Researcher: The surface to be covered is a patch of helices and adjoining loops on GTP cyclohydrolase from Betaproteobacteria, mixing hydrophobic and polar side chains.

The target sequence is MFLIDMTFVKPLDEVDRHVQAHRDYLAGLYAQGLFLLGGRKQPRSGGIILSRQQHLDEVKAVFDADPLVKACVATYTVTAFEPVMRARVLEGIL

The starting minibinder, of 85 residues, is MLSRRLYKAALFYFKSIARAQKEFGSSKKSIDKAKRNFFKGAGFTRSEVRALRRFIRKERFKDPFLRKSKKFFVAFLKRYARSLR

Modelled complex:
């Protein structure tokens, strides 16, 4: 699995010009079950996404073309990890 | 015309969706809506979609499931290009 950590590098008003395109871009990945969770950082400085894609280069290819990254208003990092413990409600999902 | 970045994004989007369908079950008829949102968000032009369709048709996949899924993706790209101006 992968954790994607996006960080805004421009003021929020500039970021907000691209947020809808970003949501449209990623919507199918959530709908297909590839992205399990996405959320805003608190306070609002970026986002966190949990992906069950299997190849790091595929994750990077997706986020390199993300509207926020293309507009230079966000950067991202990717961490590979293996789920070893989970809540009962997530059994059979993770 | 079609940037390497956009080509890679579309190619790996296709592979990721196809593998997810194989591993986690079949998707519903709304897959085309999800694909439209992806290409709209990425900002593909009509000419870029047409170029992508030509390049994807030439891609050779070892996985039989990806070879089968390619046919559906190529057909989608044709329909999506027609919907753009």
């Amino acid at each position: 699995m992968f954790l994607i950590d996006m960080t805004f590098v421009k003021p929020l008003d500039e970021v907000d010009r691209h947020v809808q395109a970003h949501r449209d871009y990623l919507a199918g990945l959530y709908a297909q079950g590839l992205f399990l969770l996405g959320g805003r950082k608190q306070p609002r400085s970026g986002g966190i996404i949990l992906s069950r894609q299997q190849h790091l280069d595929e994750v990077k290819a997706v986020f390199d073309a993300d509207p926020l990254v293309k507009a230079c208003v966000a950067t991202y990092t990717v961490t590979a990890f293996e789920p070893v413990m989970r809540a009962r409600v997530l059994e059979g999902i993770l | 015309m079609l940037s390497r970045r956009l080509y890679k994004a579309a190619l790996f989007y296709f592979k990721s969706i196809a593998r997810a369908q194989k591993e986690f079950g079949s998707s519903k008829k709304s897959i085309d809506k999800a694909k439209r949102n992806f290409f709209k968000g990425a900002g593909f032009t009509r000419s870029e979609v047409r170029a992508l369709r030509r390049f994807i048709r030439k891609e050779r996949f070892k996985d039989p499931f990806l070879r089968k899924s390619k046919k559906f993706f190529v057909a989608f790209l044709k329909r999506y290009a027609r919907s753009l101006r």

Modeller: All structures and binding effects discussed here are computed, and none is measured in a laboratory. The starting design has no reliable pose on the target. Each variant is compared with the template, the best design up to that point.

Researcher: What do F12A, Y13F, S30E and G41S do together?

Modeller: They rank far higher, and this variant becomes the template. On binder helix 1, Ala12 rests against target Glu58 and Phe13 against target Leu29. On helix 2, Glu30 grazes target Gln32, while Ser41 meets target Ala21, Asp24 and Tyr25, hydrogen bonding to that tyrosine's backbone. Less bulk at position 12 may let the helix approach, but no edit is isolated.

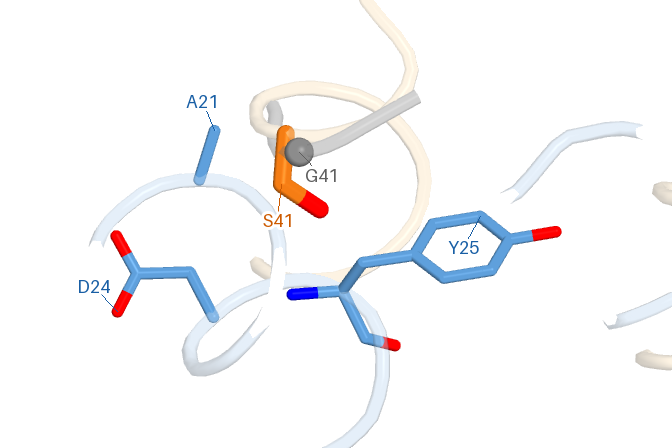
G41S beside target Ala21, Asp24 and Tyr25, with the old side chain gray, the new one orange and target residues blue. Only one of the repeated predictions is pictured each time, with dashes for its possible hydrogen bonds; the discussion ignores those that don't recur across predictions.

Researcher: And A12V with E30D?

Modeller: The pair ranks far lower. The contacts with target Glu58 and Gln32 give way to an uncertain pose. Valine and aspartate both suit helices less well than the residues they replace, which may contribute.

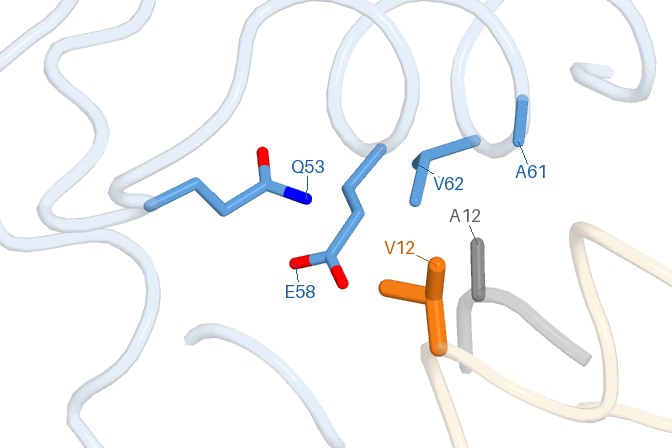
A12V near target Gln53, Glu58, Ala61 and Val62.

Researcher: What about R5F?

Modeller: It is predicted to weaken binding. Binder Phe5 keeps the arginine's contacts with target Asp64 and Ala65 and adds target Lys70. Losing a positive charge near the aspartate may outweigh the extra packing.

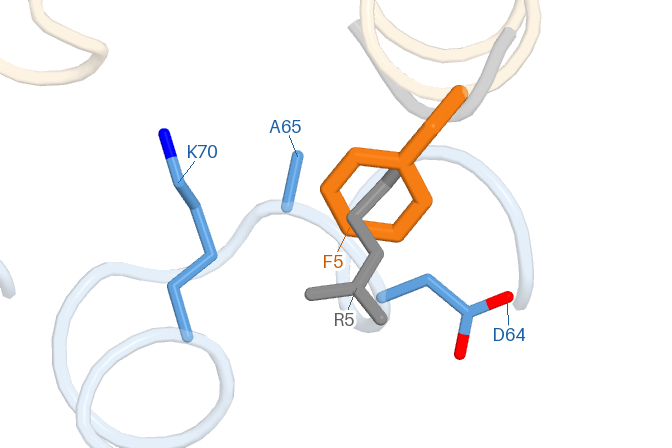
R5F beside target Asp64, Ala65 and Lys70.

Researcher: How does F38V fare?

Modeller: It comes out far behind in the prediction. Binder Phe38, on helix 2, lies against target Tyr25, whereas the valine variant finds no settled placement. A short, branched side chain probably cannot replace the ring's reach.

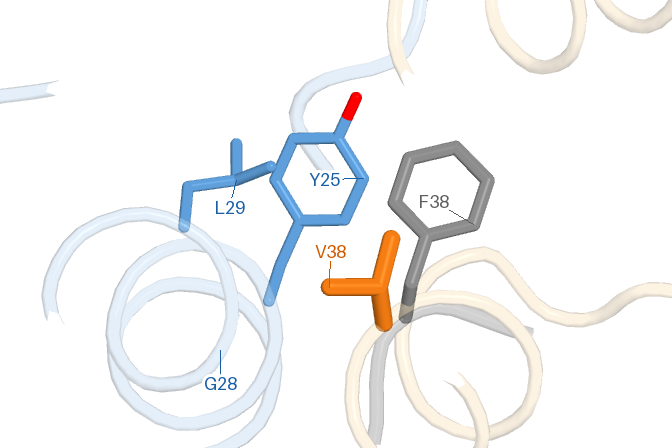
F38V near target Tyr25, Gly28 and Leu29.

Researcher: What happens with A9R, F13L, A20G and A42L?

Modeller: Predicted affinity decreases sharply, and the pose becomes unreliable. In the template, binder Ala9 skims target Tyr25, Ala61 and Ala65, while binder Phe13, Ala20 and Ala42 meet target Leu29, Leu34 and Tyr25 respectively. Enlarging two alanines could crowd the interface, and glycine could loosen helix 1.

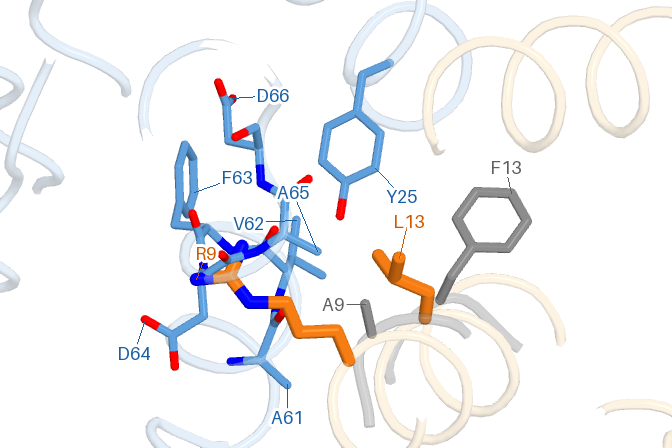
A9R and F13L laid onto the template's pose, near target Tyr25 and Ala61 through Asp66.

Researcher: And R5D with S16T?

Modeller: This variant ranks far worse, with no dependable pose. In the template, Arg5 touches target Asp64 and Ala65, and binder Ser16 hydrogen bonds to target Gln53. The new aspartate might repel the target's, though the two edits are not separated here.

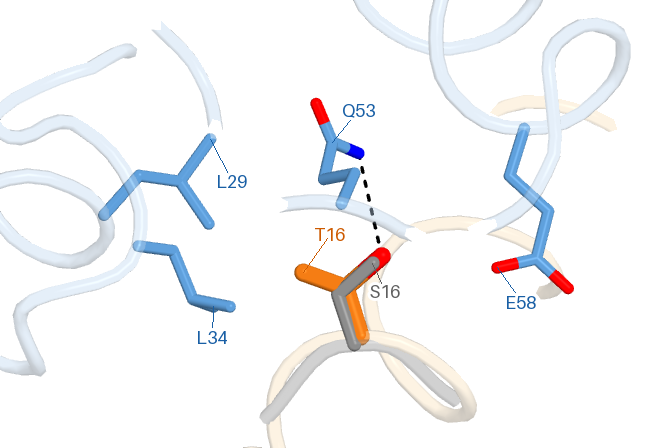
S16T near target Leu29, Leu34, Gln53 and Glu58.

Researcher: What does F38Y do?

Modeller: It is predicted to strengthen binding and joins the template. Binder Tyr38 retains contact with target Tyr25 and also reaches target Ala65. Binder Ser16 gains packing against target Glu58, and binder Arg19 against target His55 and Glu58, while binder Arg5 and Phe13 lose their packing. The added hydroxyl seems to adjust how the whole binder sits.

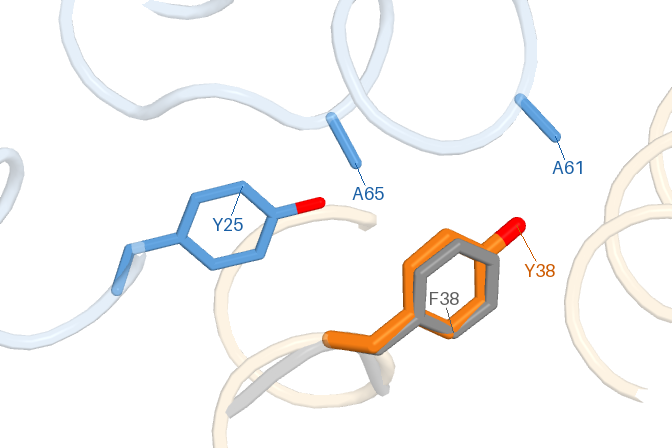
F38Y near target Tyr25, Ala61 and Ala65, with the old binder laid onto the new pose.

Researcher: How about S16W, A20S, F24M and I31Y?

Modeller: They rank far lower, leaving the binder's placement uncertain. Beforehand, binder Ser16 meets target Gln53 and Glu58, binder Ala20 and Ile31 touch target Gln32, and binder Phe24 covers target Gly33 and Arg52. Tryptophan and tyrosine may be too bulky here.

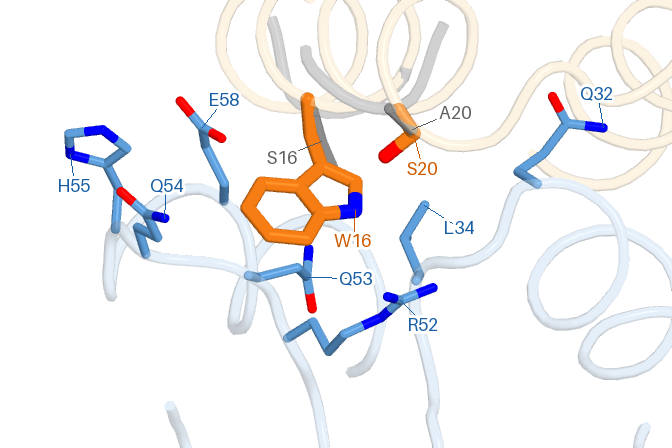
S16W and A20S laid onto the template's pose, near target Gln32, Leu34, Gln53 and Glu58.

Researcher: And I17E?

Modeller: Predicted affinity decreases greatly. Binder Ile17 only brushes target Leu29 and Gln32, yet glutamate leaves no trustworthy pose. Such light contacts hardly explain this, though burying a charge beside leucine could be costly.

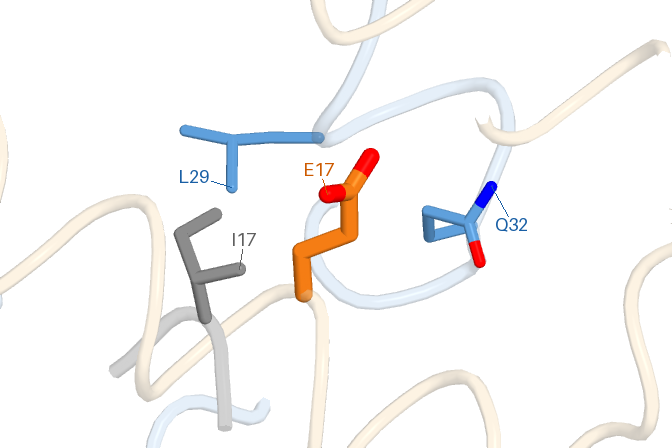
I17E beside target Leu29 and Gln32.

Researcher: What comes of A20K, F24Y, E30M and A34S?

Modeller: The variant comes out behind in the prediction. Binder Tyr24 and Ser34 add hydrogen bonds to target Arg52 and Gln32 respectively, but binder Lys20 puts a positive charge near that arginine. Binder positions 26 and 30 lose hydrogen bonds to target Gln32, and binder Arg19 loses its packing. Repulsion and these losses plausibly outweigh the gains.

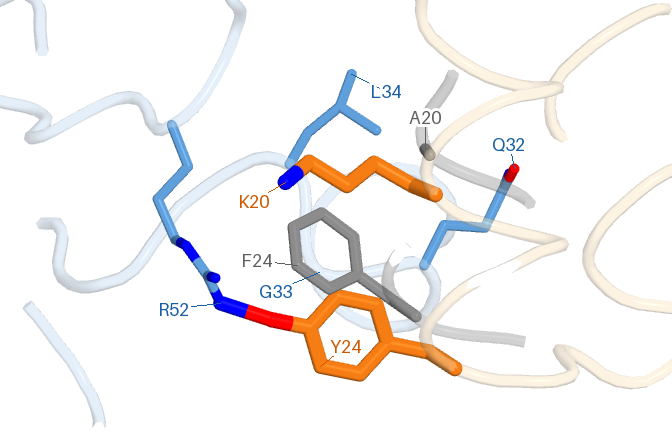
A20K and F24Y beside target Gln32, Gly33, Leu34 and Arg52.

Researcher: What about S16T with I31A?

Modeller: Predicted affinity increases, and both edits enter the template. Binder position 16 trades its contacts with target Gln53 and Glu58 for packing against target Leu34, which threonine's extra methyl may suit. Binder Ala31 only grazes target Gln32, where isoleucine packs, and binder Ser41 loses contact with target Tyr25 and Pro67. Neither edit can take sole credit.

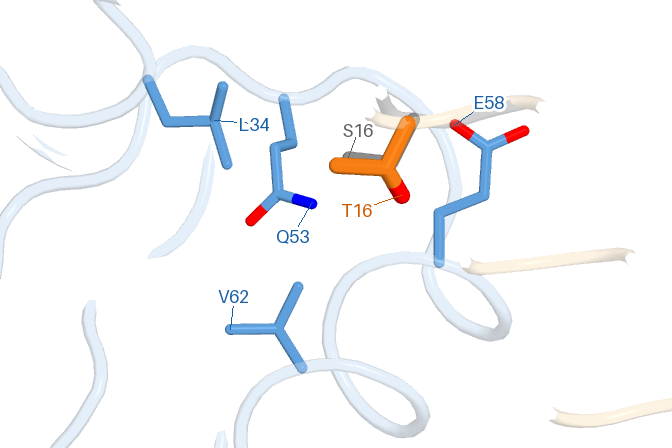
S16T near target Leu34, Gln53, Glu58 and Val62.

Researcher: And T16S, E30S, A31I and S41A?

Modeller: They rank far worse. The pose shifts, and binder Ser16 regains its hydrogen bond to target Gln53. However, binder positions 30 and 41 lose theirs to target Gln32 and Ala65, and binder Arg19 stops packing against target His55 and Glu58. Alanine's lack of a hydroxyl is one possible cause among several.

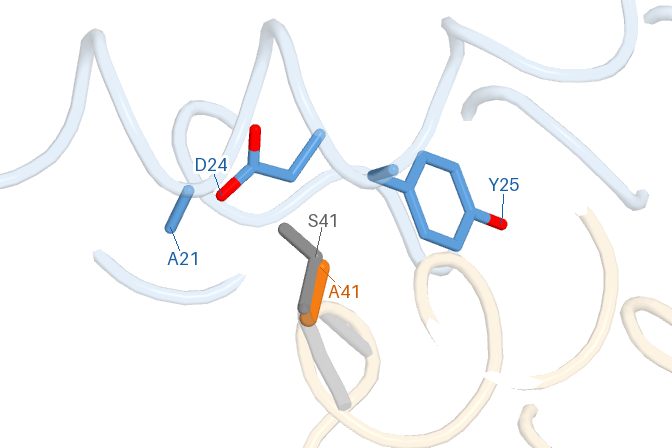
S41A near target Ala21, Asp24 and Tyr25, with the old binder laid onto the new pose.

Researcher: How does A12V do alone?

Modeller: It ranks lower. Binder Ala12 touches target Glu58, and valine adds target Asp57 and Ala61. The wider contact does not help, perhaps because this close approach favors a small residue.

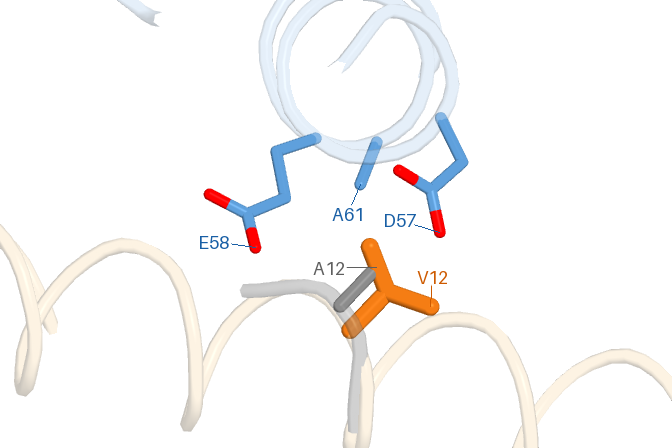
A12V beside target Asp57, Glu58 and Ala61.

Researcher: And A12R with I17V?

Modeller: The pair is predicted to weaken binding. Binder Arg12 reaches the same target residues as Val12 and forms a salt bridge with target Asp57, while binder Val17 keeps little of isoleucine's contact with target Gln32. Either bulk at 12 or lost reach at 17 could be responsible.

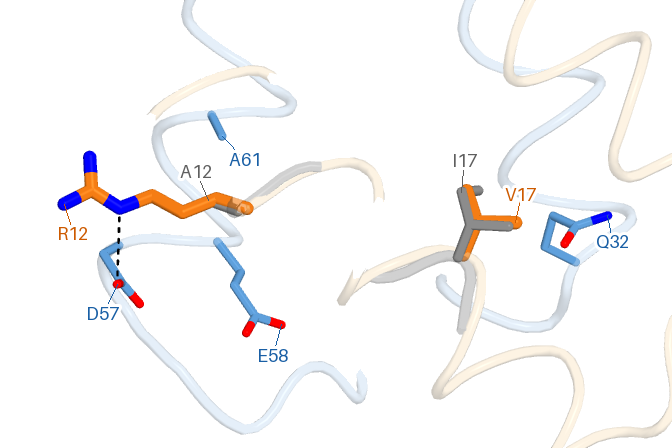
A12R and I17V near target Gln32, Asp57, Glu58 and Ala61.

Researcher: What does E30K do?

Modeller: Predicted affinity is essentially unchanged. Binder position 30 stops packing against target Ala31, and binder Ile17 against target Gln32. The backbone hydrogen bond from position 30 to that glutamine survives, which may explain why reversing the charge is tolerated.

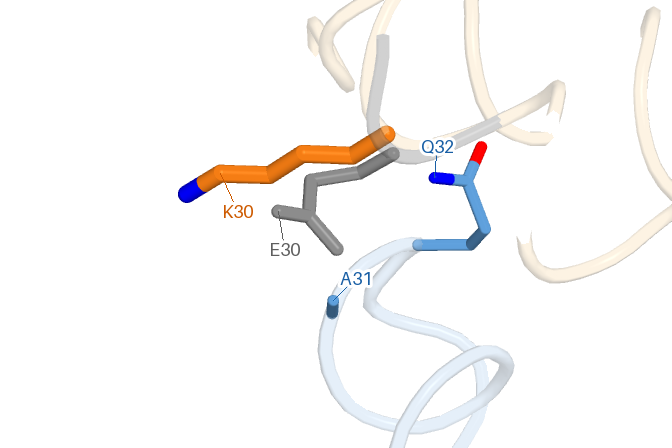
E30K beside target Ala31 and Gln32.

Researcher: How about R19N, F24I, E30M and A42W?

Modeller: They come out far behind in the prediction. Binder Asn19 loses arginine's salt bridge with target Glu58 and its packing against target His55. Binder Ile24 misses target Arg52, and binder Met30 lacks the hydrogen bond to target Gln32. Binder Trp42 spreads over target Asp64, Ala65 and Lys70, apparently without making up for these losses.

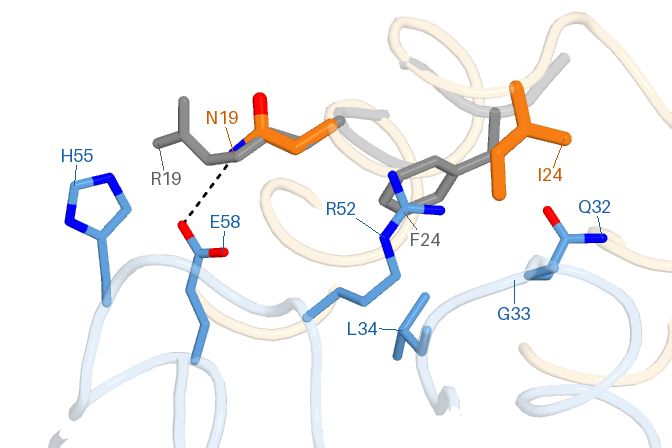
F24I and R19N near target Gly33, Arg52, His55 and Glu58.

Researcher: Which design is best overall?

Modeller: The template carrying F12A, Y13F, S16T, S30E, I31A, F38Y and G41S. It ranks far higher than the start and has a confidently predicted interface.

Its sequence is MLSRRLYKAALAFFKTIARAQKEFGSSKKEADKAKRNYFKSAGFTRSEVRALRRFIRKERFKDPFLRKSKKFFVAFLKRYARSLR

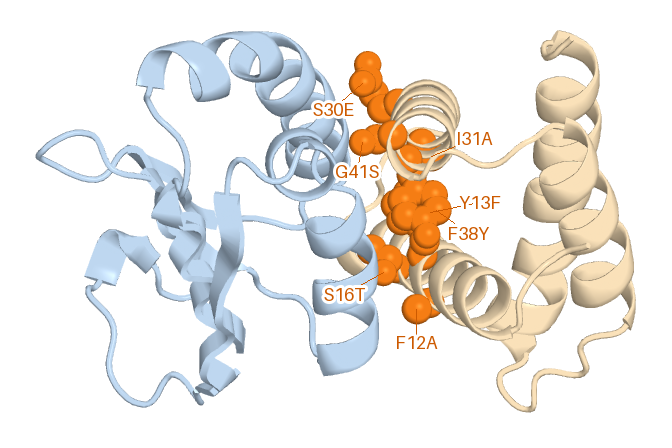
The whole final complex, with the target pale blue, the binder pale orange and side chains that differ from the start as orange spheres.

Researcher: What does this target want from a binder?

Modeller: On binder helix 1, the predictions favor small Ala12 against target Glu58, hydrophobic Ile17 by target Gln32, Thr16 on target Leu34, positive Arg19 paired with target Glu58, and aromatic Phe24 over target Gly33 and Arg52. The last three preferences are inferred from combined edits.

On helix 2, they favor an aromatic residue at 38, with tyrosine against target Ala65 ranking best, and probably a small hydroxyl-bearing residue at 41 to bond with that alanine's backbone. Binder Ser26, in the loop, and position 30 hydrogen bond to target Gln32, with either glutamate or lysine tolerated at 30. Binder Asn37, never edited, bonds to the backbone of target Asp24.

The predictions disfavor larger residues at binder position 12, phenylalanine at 5, glutamate at 17, valine at 38 and, less certainly, a positive charge beside target Arg52. Extra contacts alone do not ensure higher predicted affinity.